# Designing a nanobody against a Haloarculaceae response regulator receiver domain

The target is a response regulator receiver domain-containing protein from Haloarculaceae.

Target sequence: MAIEVLVVDEEADVLDITETFLDRQDGLSVTSEMDPERAAERIIDGECDAVVSDLTMPDLNGLELCQRVREAGREVPFFLFTGRDETEIDDSPGKECVTGFVRKGTGTEQYETLAENIRNAVA

Starting nanobody, numbered sequentially along the chain: QVQLVESGGGLVQAGGSLRLSCAASGRTSSIRRMGWFRQAPGKEREFVAVVTWSTGSTDYAHSVKGRFTISRDNAKNTVYLQMNSLKPEDTAVYYCAVVQFDDDGKQYVYWGQGTQVTVSS

Folding the sequences together gives this model.
């Protein structure tokens, strides 16, 4: 019944906070992954219904992760969740890959926005 | 990069009040949010309250809404938690947390050492 959401961020404490606030949202089941290479494997293997990924990660950033997932044929809803402004990535290769973008804000309203976007994309 | 010092915990009877403080020092210029989490024995750490540093906007866990009030003093880089109508289920170690972003937009969370709150029945 719940939408299985995979959250990807290399910072464990950030994952903890993101899970905490997303778990408050109705209809979501949240799991996390710190390693973007492992995340790619899990997404390609069909382990989630939607992806929420940080952009700035060493070795494999969020746009590269999305591109890898799409190249493997997975069309899962994929959202970037980052402190960067969307205009900072407008010219980045692979931006068209993602389903949407939510900026990490200074409050907690971004988690409601994420949840609504995920529900809309999965429905 | 930032140091957090909590104070104000202690033993109190049910129905009582406590006020917690958390002072941030060090690299405080990029603080975005400060707040409180708590962890009871054998349970996962859970959200309590948070204040957005720039606007003063607040959010609360459902279990404490109406009883707890978070506030800030930007000049002192300090956040407060006024806890009223305390219940035994509020017994926990209370941790201060601060959220900061670096120049690349990478989010970091820093935690204090925690302060014990014990509510006796």
């Amino acid at each position: 019944m719940a939408i299985e959401v995979l959250v990807v961020d290399e910072e464990a404490d950030v994952l903890d906070i993101t899970e905490t606030f997303l778990d408050r949202q109705d209809g979501l089941s949240v799991t996390s992954e710190m390693d973007p290479e492992r995340a790619a494997e899990r997404i390609i293997d069909g382990e989630c219904d939607a992806v929420v990924s940080d952009l700035t990660m060493p070795d494999l950033n969020g746009l590269e992760l999305c591109q890898r997932v799409r190249e493997a044929g997975r069309e899962v809803p994929f959202f970037l969740f980052t402190g960067r402004d969307e205009t900072e990535i407008d010219d980045s290769p692979g931006k068209e890959c993602v389903t949407g973008f939510v900026r990490k804000g200074t409050g907690t309203e971004q988690y409601e926005t994420l949840a609504e976007n995920i529900r809309n994309a999965v429905a | 990069q930032v140091q957090l010092v909590e104070s104000g915990g202690g033993l109190v009877q049910a129905g009582g009040s406590l006020r917690l403080s958390c002072a941030a020092s060090g690299r405080t210029s990029s603080i975005r949010r400060m707040g409180w989490f708590r962890q009871a024995p054998g349970k996962e750490r859970e959200f309590v309250a948070v204040v957005t540093w720039s606007t003063g906007s607040t959010d609360y866990a459902h279990s404490v809404k109406g009883r707890f009030t978070i506030s800030r003093d930007n000049a002192k880089n300090t956040v407060y938690l006024q806890m009223n109508s305390l219940k035994p289920e509020d017994t926990a170690v209370y941790y201060c947390a601060v959220v900061q972003f670096d120049d690349d937009g990478k989010q970091y969370v820093y935690w204090g050492q925690g302060t014990q709150v014990t509510v006796s029945s």

All structures and binding outcomes here are computed predictions, and none is confirmed by measurement.

## 1. Val109Leu

Val109Leu in the binder's CDR3 — predicted call: worse than the template, the best design so far, which here is the starting nanobody. Valine rests against the target's helical residues Asp13, Val14 and Ile17. With leucine, the complex cannot be modelled reliably, which suggests little room for a longer side chain. Val109 stays.

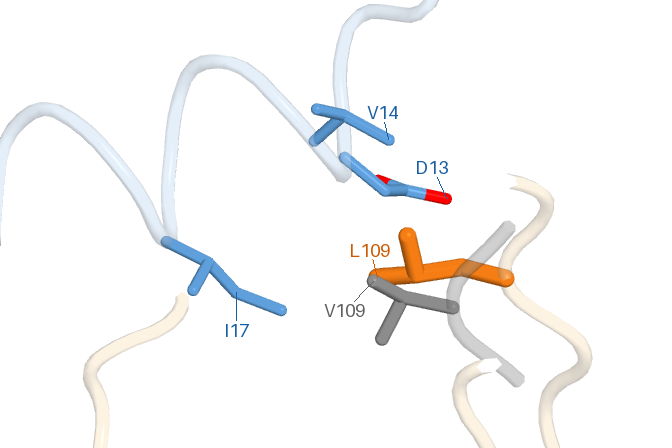
Val109Leu beside target Asp13, Val14 and Ile17, with the old side chain in gray, the new one in orange and target residues in blue. Throughout, dashed lines are the polar contacts of just the one model drawn; some don't hold up in repeat predictions, and the text doesn't count them.

## 2. Phe101Ile

With Phe101Ile in CDR3, predicted binding comes out stronger than for the template. Phenylalanine touches the target's loop residues Gly83 and Lys104, while isoleucine touches only Lys104. A smaller hydrophobic group may fit more easily here, though the contacts alone do not explain the gain. Ile101 joins the template.

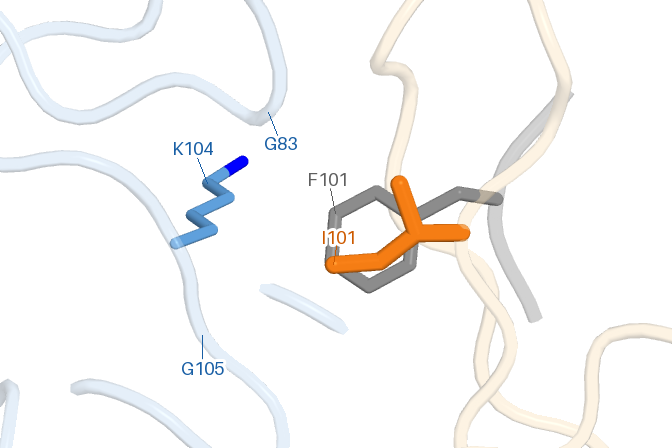
Phe101Ile with target Gly83, Lys104 and Gly105.

## 3. Lys106Arg

For Lys106Arg in CDR3, predicted binding to the target is lower. Lysine forms salt bridges with the target's Asp9, Glu10 and Asp54 and hydrogen-bonds to the backbone of target Thr56. Arginine keeps the positive charge but only leans on Thr56. This acidic cluster probably suits lysine's compact ammonium group better than a broad, flat guanidinium. Lys106 stays.

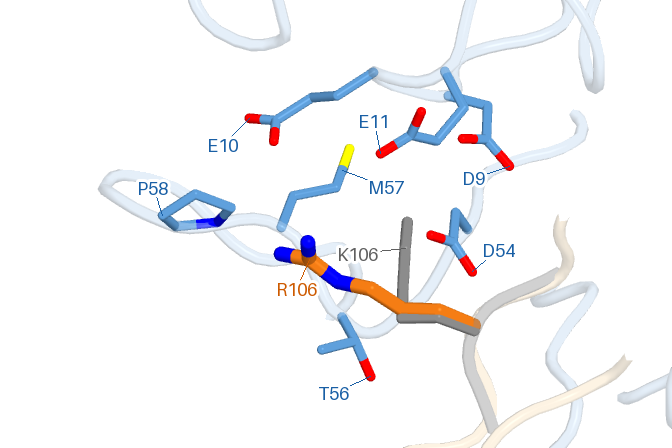
Lys106Arg with target Asp9, Glu10, Asp54 and Thr56.

## 4. Gly105Asp

Gly105Asp in CDR3 — predicted call: much worse. The binder's glycine makes a backbone-to-backbone hydrogen bond with target Gly83, and the aspartate variant has no dependable bound model. Glycine may allow a close approach or a backbone shape that a side chain hinders. The change is dropped.

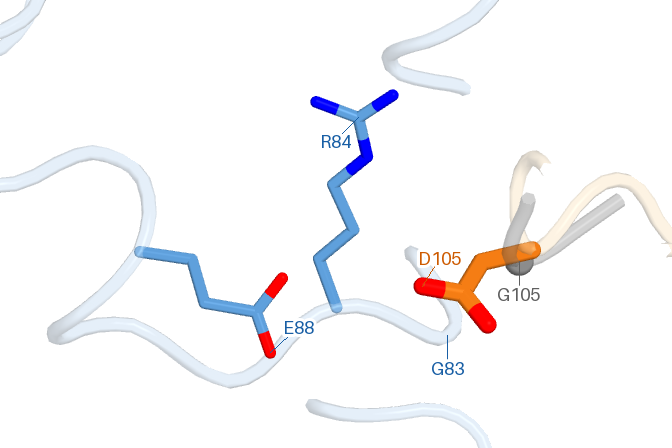
Gly105Asp with target Gly83, Arg84 and Glu88.

## 5. Gly105Tyr

With Gly105Tyr, predicted binding comes out far weaker than for the template. Where glycine pairs with the backbone of target Gly83, tyrosine leaves the binder's placement uncertain. A neutral ring fares as poorly as a small acid, pointing to shape more than charge. The glycine stays.

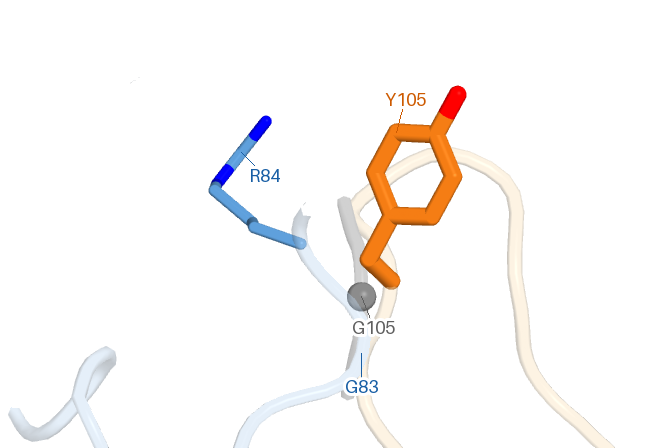
Gly105Tyr with target Gly83 and Arg84.

## 6. Arg32Leu

For Arg32Leu in CDR1, predicted binding to the target is about steady. Both side chains lie against target Thr106, so the charge appears unnecessary. Elsewhere, binder Asp104 gains a salt bridge with target Arg84, while binder Ile101 loses touch with target Lys104. The template keeps Arg32.

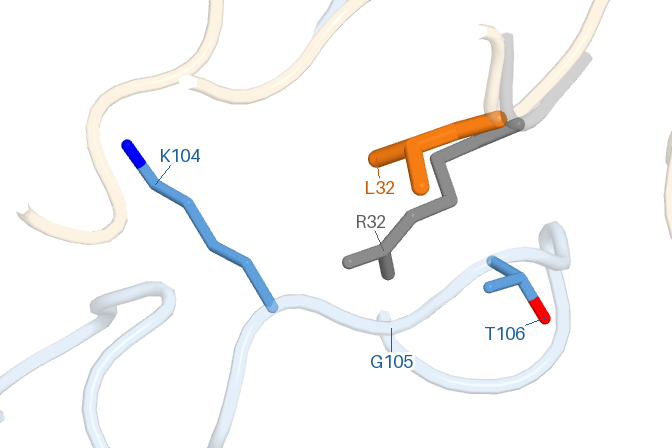
Arg32Leu with target Lys104, Gly105 and Thr106.

## 7. Thr52Tyr

Thr52Tyr in CDR2 — predicted call: much worse. The small threonine fits against the target loop at Thr106 and Gly107. No trustworthy bound arrangement emerges with tyrosine, whose ring is probably too bulky for so close a fit. Thr52 stays.

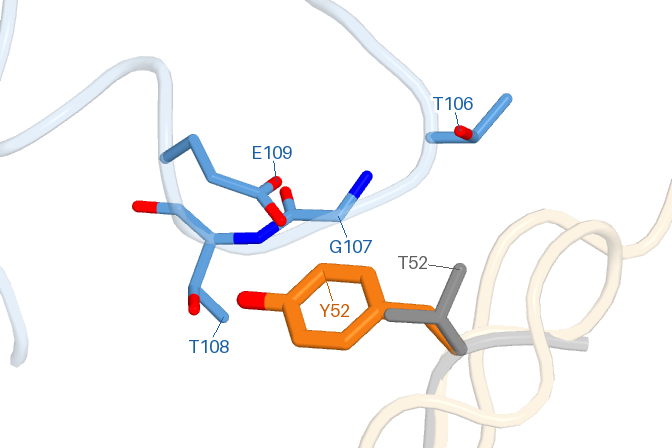
Thr52Tyr, with the variant laid onto the earlier design's pose, beside target Thr106, Gly107 and Thr108.

## 8. Tyr108His

With Tyr108His in CDR3, predicted binding comes out far weaker than for the template. Tyrosine lies against target Glu11, whereas the histidine variant cannot be placed with confidence. The smaller, more polar ring may cover that surface poorly or give the binder's loop less support. Tyr108 stays.

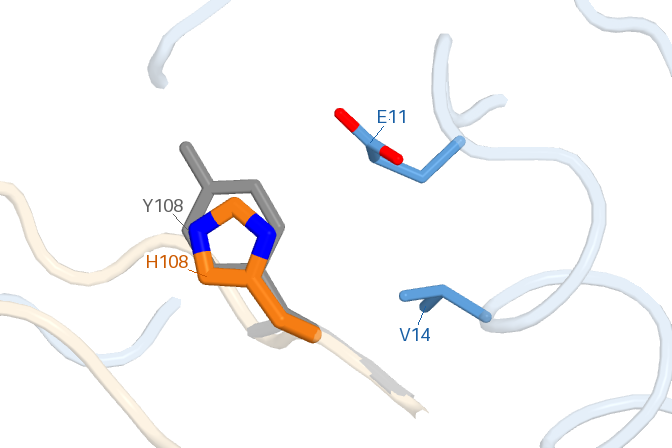
Tyr108His with target Glu11 and Val14.

## 9. Gly105Arg

For Gly105Arg in CDR3, predicted binding to the target is lower. Arginine touches the target's Gly83 and Arg84 and forms a salt bridge with its Glu88. However, the backbone hydrogen bond to Gly83 disappears, as does the contact between binder Ile101 and target Lys104. The new charge pair apparently cannot make up for this, and the change is dropped.

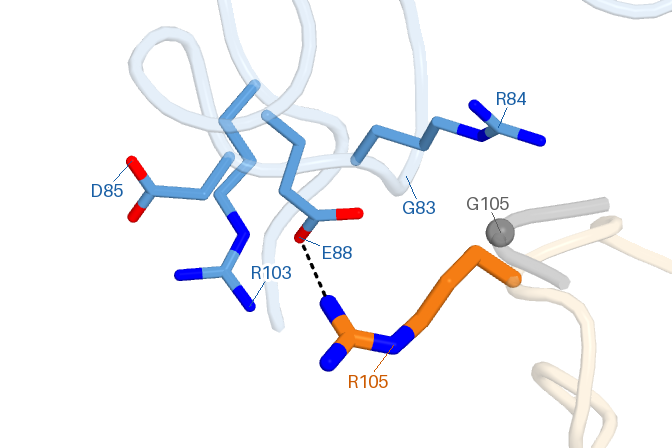
Gly105Arg with target Gly83, Arg84 and Glu88.

## 10. Val109Leu

Val109Leu, now on the template carrying Ile101 — predicted call: much worse. Valine still sits against the target's Asp13, Val14 and Ile17, and leucine again yields no reliable complex. The same direction in both backgrounds supports a preference for the shorter side chain at this helix. Val109 stays.

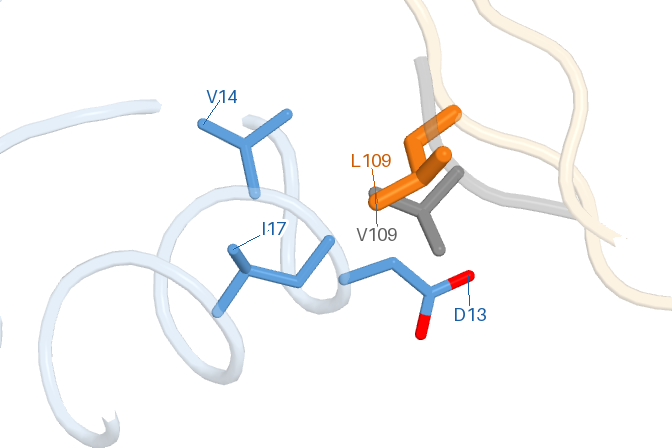
Val109Leu with target Asp13, Val14 and Ile17.

## 11. Arg33Trp

With Arg33Trp in CDR1, predicted binding comes out stronger than for the template. Arginine touches the target's Thr106 and Gly107 and hydrogen-bonds to its Tyr111 and to the backbone of its Gly105 and Gly107. Tryptophan keeps only the Gly107 hydrogen bond, but its ring spans the target's Ile17, Phe21, Gly107 and Thr108. Binder Val50 also comes into contact with target Thr108.

The likely benefit is that the indole covers a hydrophobic patch on the helix while still offering a hydrogen-bond donor to the loop. Trp33 joins the template.

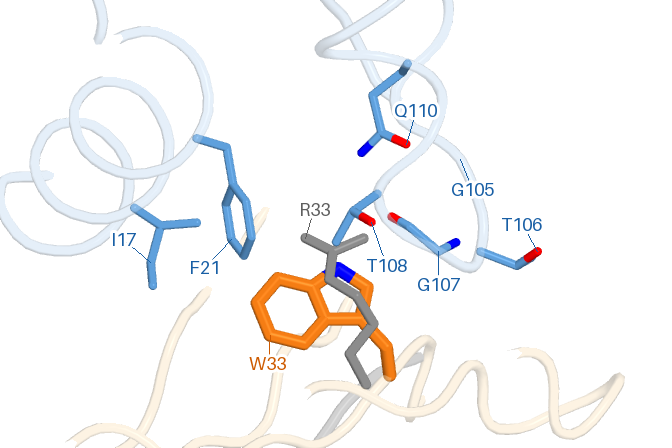
Arg33Trp with target Ile17, Phe21, Gly107 and Thr108.

## 12. Gln107Asp

For Gln107Asp in CDR3, predicted binding to the target is lower. Both residues contact the target's Val14 and Lys104, and aspartate adds a salt bridge to that lysine. Binder Arg32 picks up contact with target Lys104 and a hydrogen bond to the backbone of target Gly105, while binder Ile101 shifts from target Lys104 to Gly83.

These contacts do not readily explain the decline, although burying a charge beside the valine may be costly. Gln107 stays.

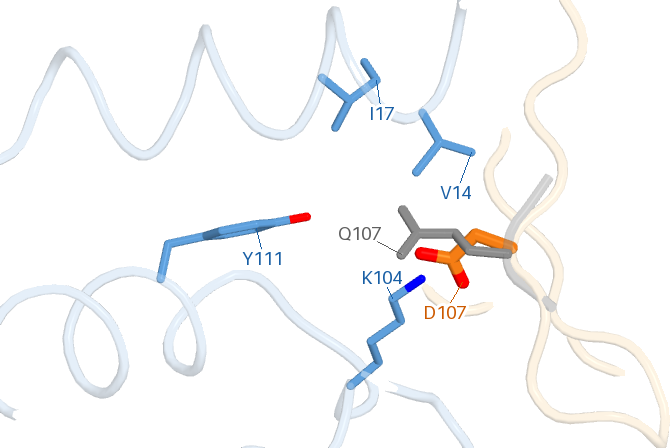
Gln107Asp with target Val14, Ile17 and Lys104.

## 13. Asp59Trp

Asp59Trp in CDR2 — predicted call: much worse. Aspartate forms a salt bridge with target Arg24, despite lying near the like-charged target Glu112. Tryptophan gives up that bridge for contact with the target's Phe21 and Thr108, and binder Arg32 and Thr52 both lose touch with target Thr106. The bulky ring probably disturbs the neighbouring fit as well as removing a useful charge. Asp59 stays.

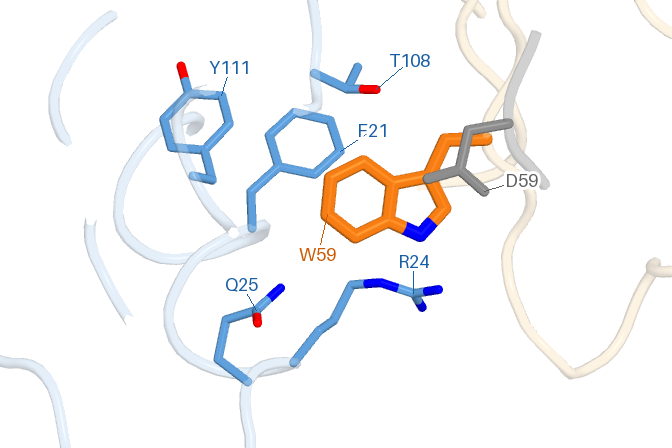
Asp59Trp with target Phe21, Arg24 and Thr108.

## 14. Gly105Glu

With Gly105Glu in CDR3, predicted binding comes out weaker than for the template. Glutamate rests against the target's Gly83 and Arg84, but the backbone hydrogen bond to Gly83 is lost. Acidic, basic and aromatic replacements have all fallen short, which suggests that the absence of a side chain is what matters. The glycine stays.

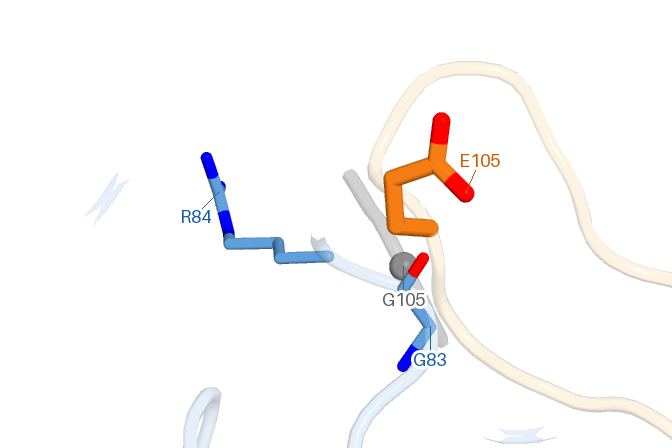
Gly105Glu with target Gly83 and Arg84.

## 15. Tyr108Phe

For Tyr108Phe in CDR3, predicted binding to the target is essentially steady. Phenylalanine meets target Glu11 as tyrosine does. Taken with the histidine result, this suggests that the six-membered ring matters and the hydroxyl is dispensable. The template keeps Tyr108.

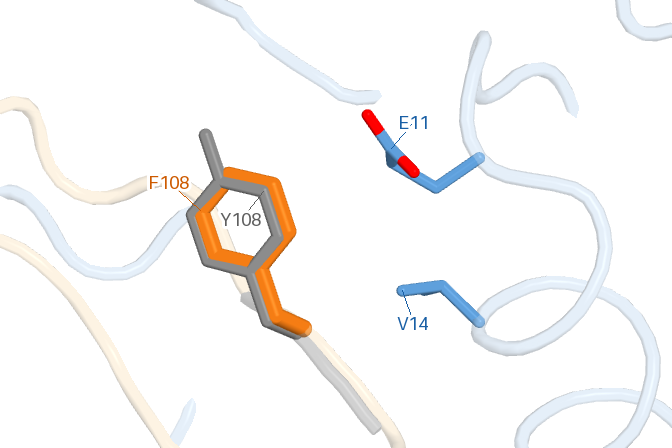
Tyr108Phe with target Glu11 and Val14.

## 16. Ile31Arg

Ile31Arg in CDR1 — predicted call: better. Isoleucine makes no lasting contact with the target. Arginine hydrogen-bonds to the backbone of the target's Gly83 and Lys104 and lies against its Thr106, which binder Arg32 no longer touches. The long side chain can reach backbone carbonyls, and these bonds appear to outweigh any repulsion from the nearby target Arg103. Arg31 joins the template.

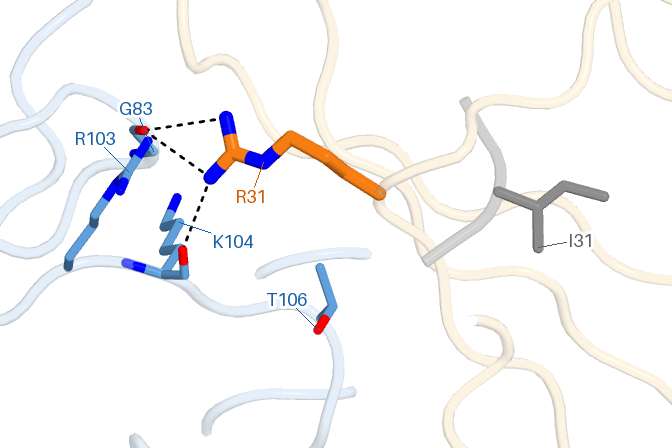
Ile31Arg, with the old binder laid onto the new pose, beside target Gly83, Arg103, Lys104 and Thr106.

## 17. Gln107Leu

With Gln107Leu in CDR3, predicted binding comes out far weaker than for the template. Leucine keeps the contacts with the target's Val14 and Lys104, but binder Lys106 loses its salt bridge to target Asp9, and binder Tyr108 parts from target Glu11. Since aspartate also falls short, glutamine's length and neutral polar tip may help seat this stretch of CDR3. Gln107 stays.

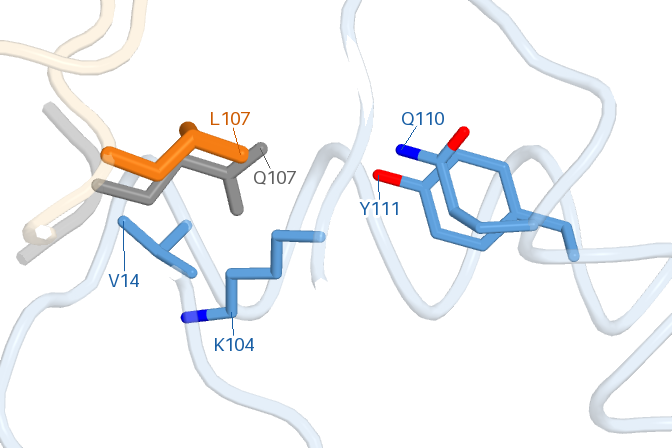
Gln107Leu with target Val14, Lys104 and Tyr111.

## 18. Val50Thr

For Val50Thr in CDR2, predicted binding to the target is about steady. The similarly shaped side chains both touch target Thr108, and the added hydroxyl brings no evident benefit. The backbone hydrogen bond from binder Asp104 to target Arg84 is lost, with little apparent effect. The template keeps Val50.

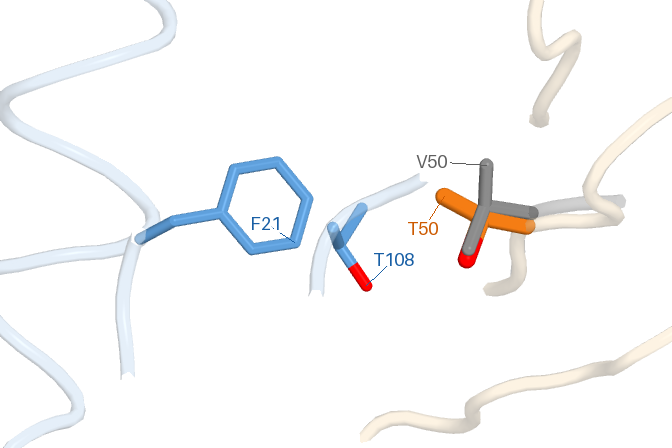
Val50Thr with target Phe21 and Thr108.

## The resulting design

The best design overall carries Phe101Ile, Arg33Trp and Ile31Arg. It is predicted to bind far better than the starting nanobody, with moderate confidence in the modelled interface.

Final sequence: QVQLVESGGGLVQAGGSLRLSCAASGRTSSRRWMGWFRQAPGKEREFVAVVTWSTGSTDYAHSVKGRFTISRDNAKNTVYLQMNSLKPEDTAVYYCAVVQIDDDGKQYVYWGQGTQVTVSS

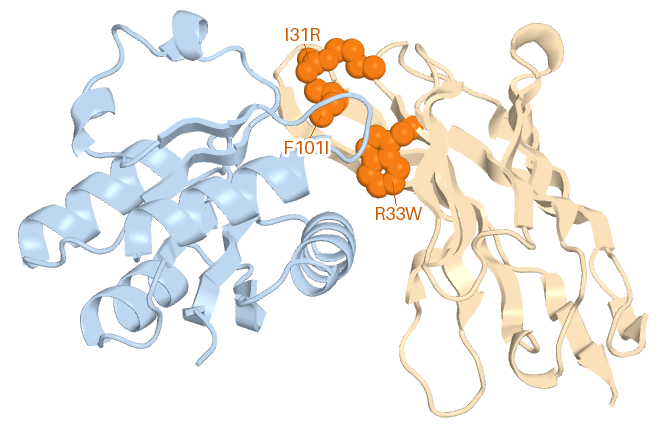
The whole final complex, with the target in pale blue, the binder in pale orange and the side chains that differ from the start as orange spheres.

## What this target wants from a binder

The predictions favor hydrophobic cover for the target's helix around Ile17 and Phe21. Binder Trp33 supplies it alongside framework Phe37, Phe47 and Trp111, which were not varied, and a compact Val109.

Along the target's loops, the predictions favor backbone hydrogen bonds and a close fit. Binder Arg31 reaches target Gly83 and Lys104, binder Trp33 and a small Thr52 bond to target Gly107 and Thr106 respectively, and binder Gly105 pairs with target Gly83. Isoleucine is preferred to phenylalanine at binder position 101.

The favored charge pairs are binder Lys106 with the target's Asp9, Glu10 and Asp54, and binder Asp59 with target Arg24. Next to that lysine, the binder does best with glutamine at 107 and tyrosine or phenylalanine at 108. Its positions 32 and 50 tolerate the replacements tried.

The predictions argue against a side chain at binder position 105, extra bulk at 52, 59 or 109, arginine at 106, aspartate or leucine at 107, and histidine at 108. They also caution against chasing salt bridges, since the new ones at binder positions 105 and 107 both come with weaker predicted binding.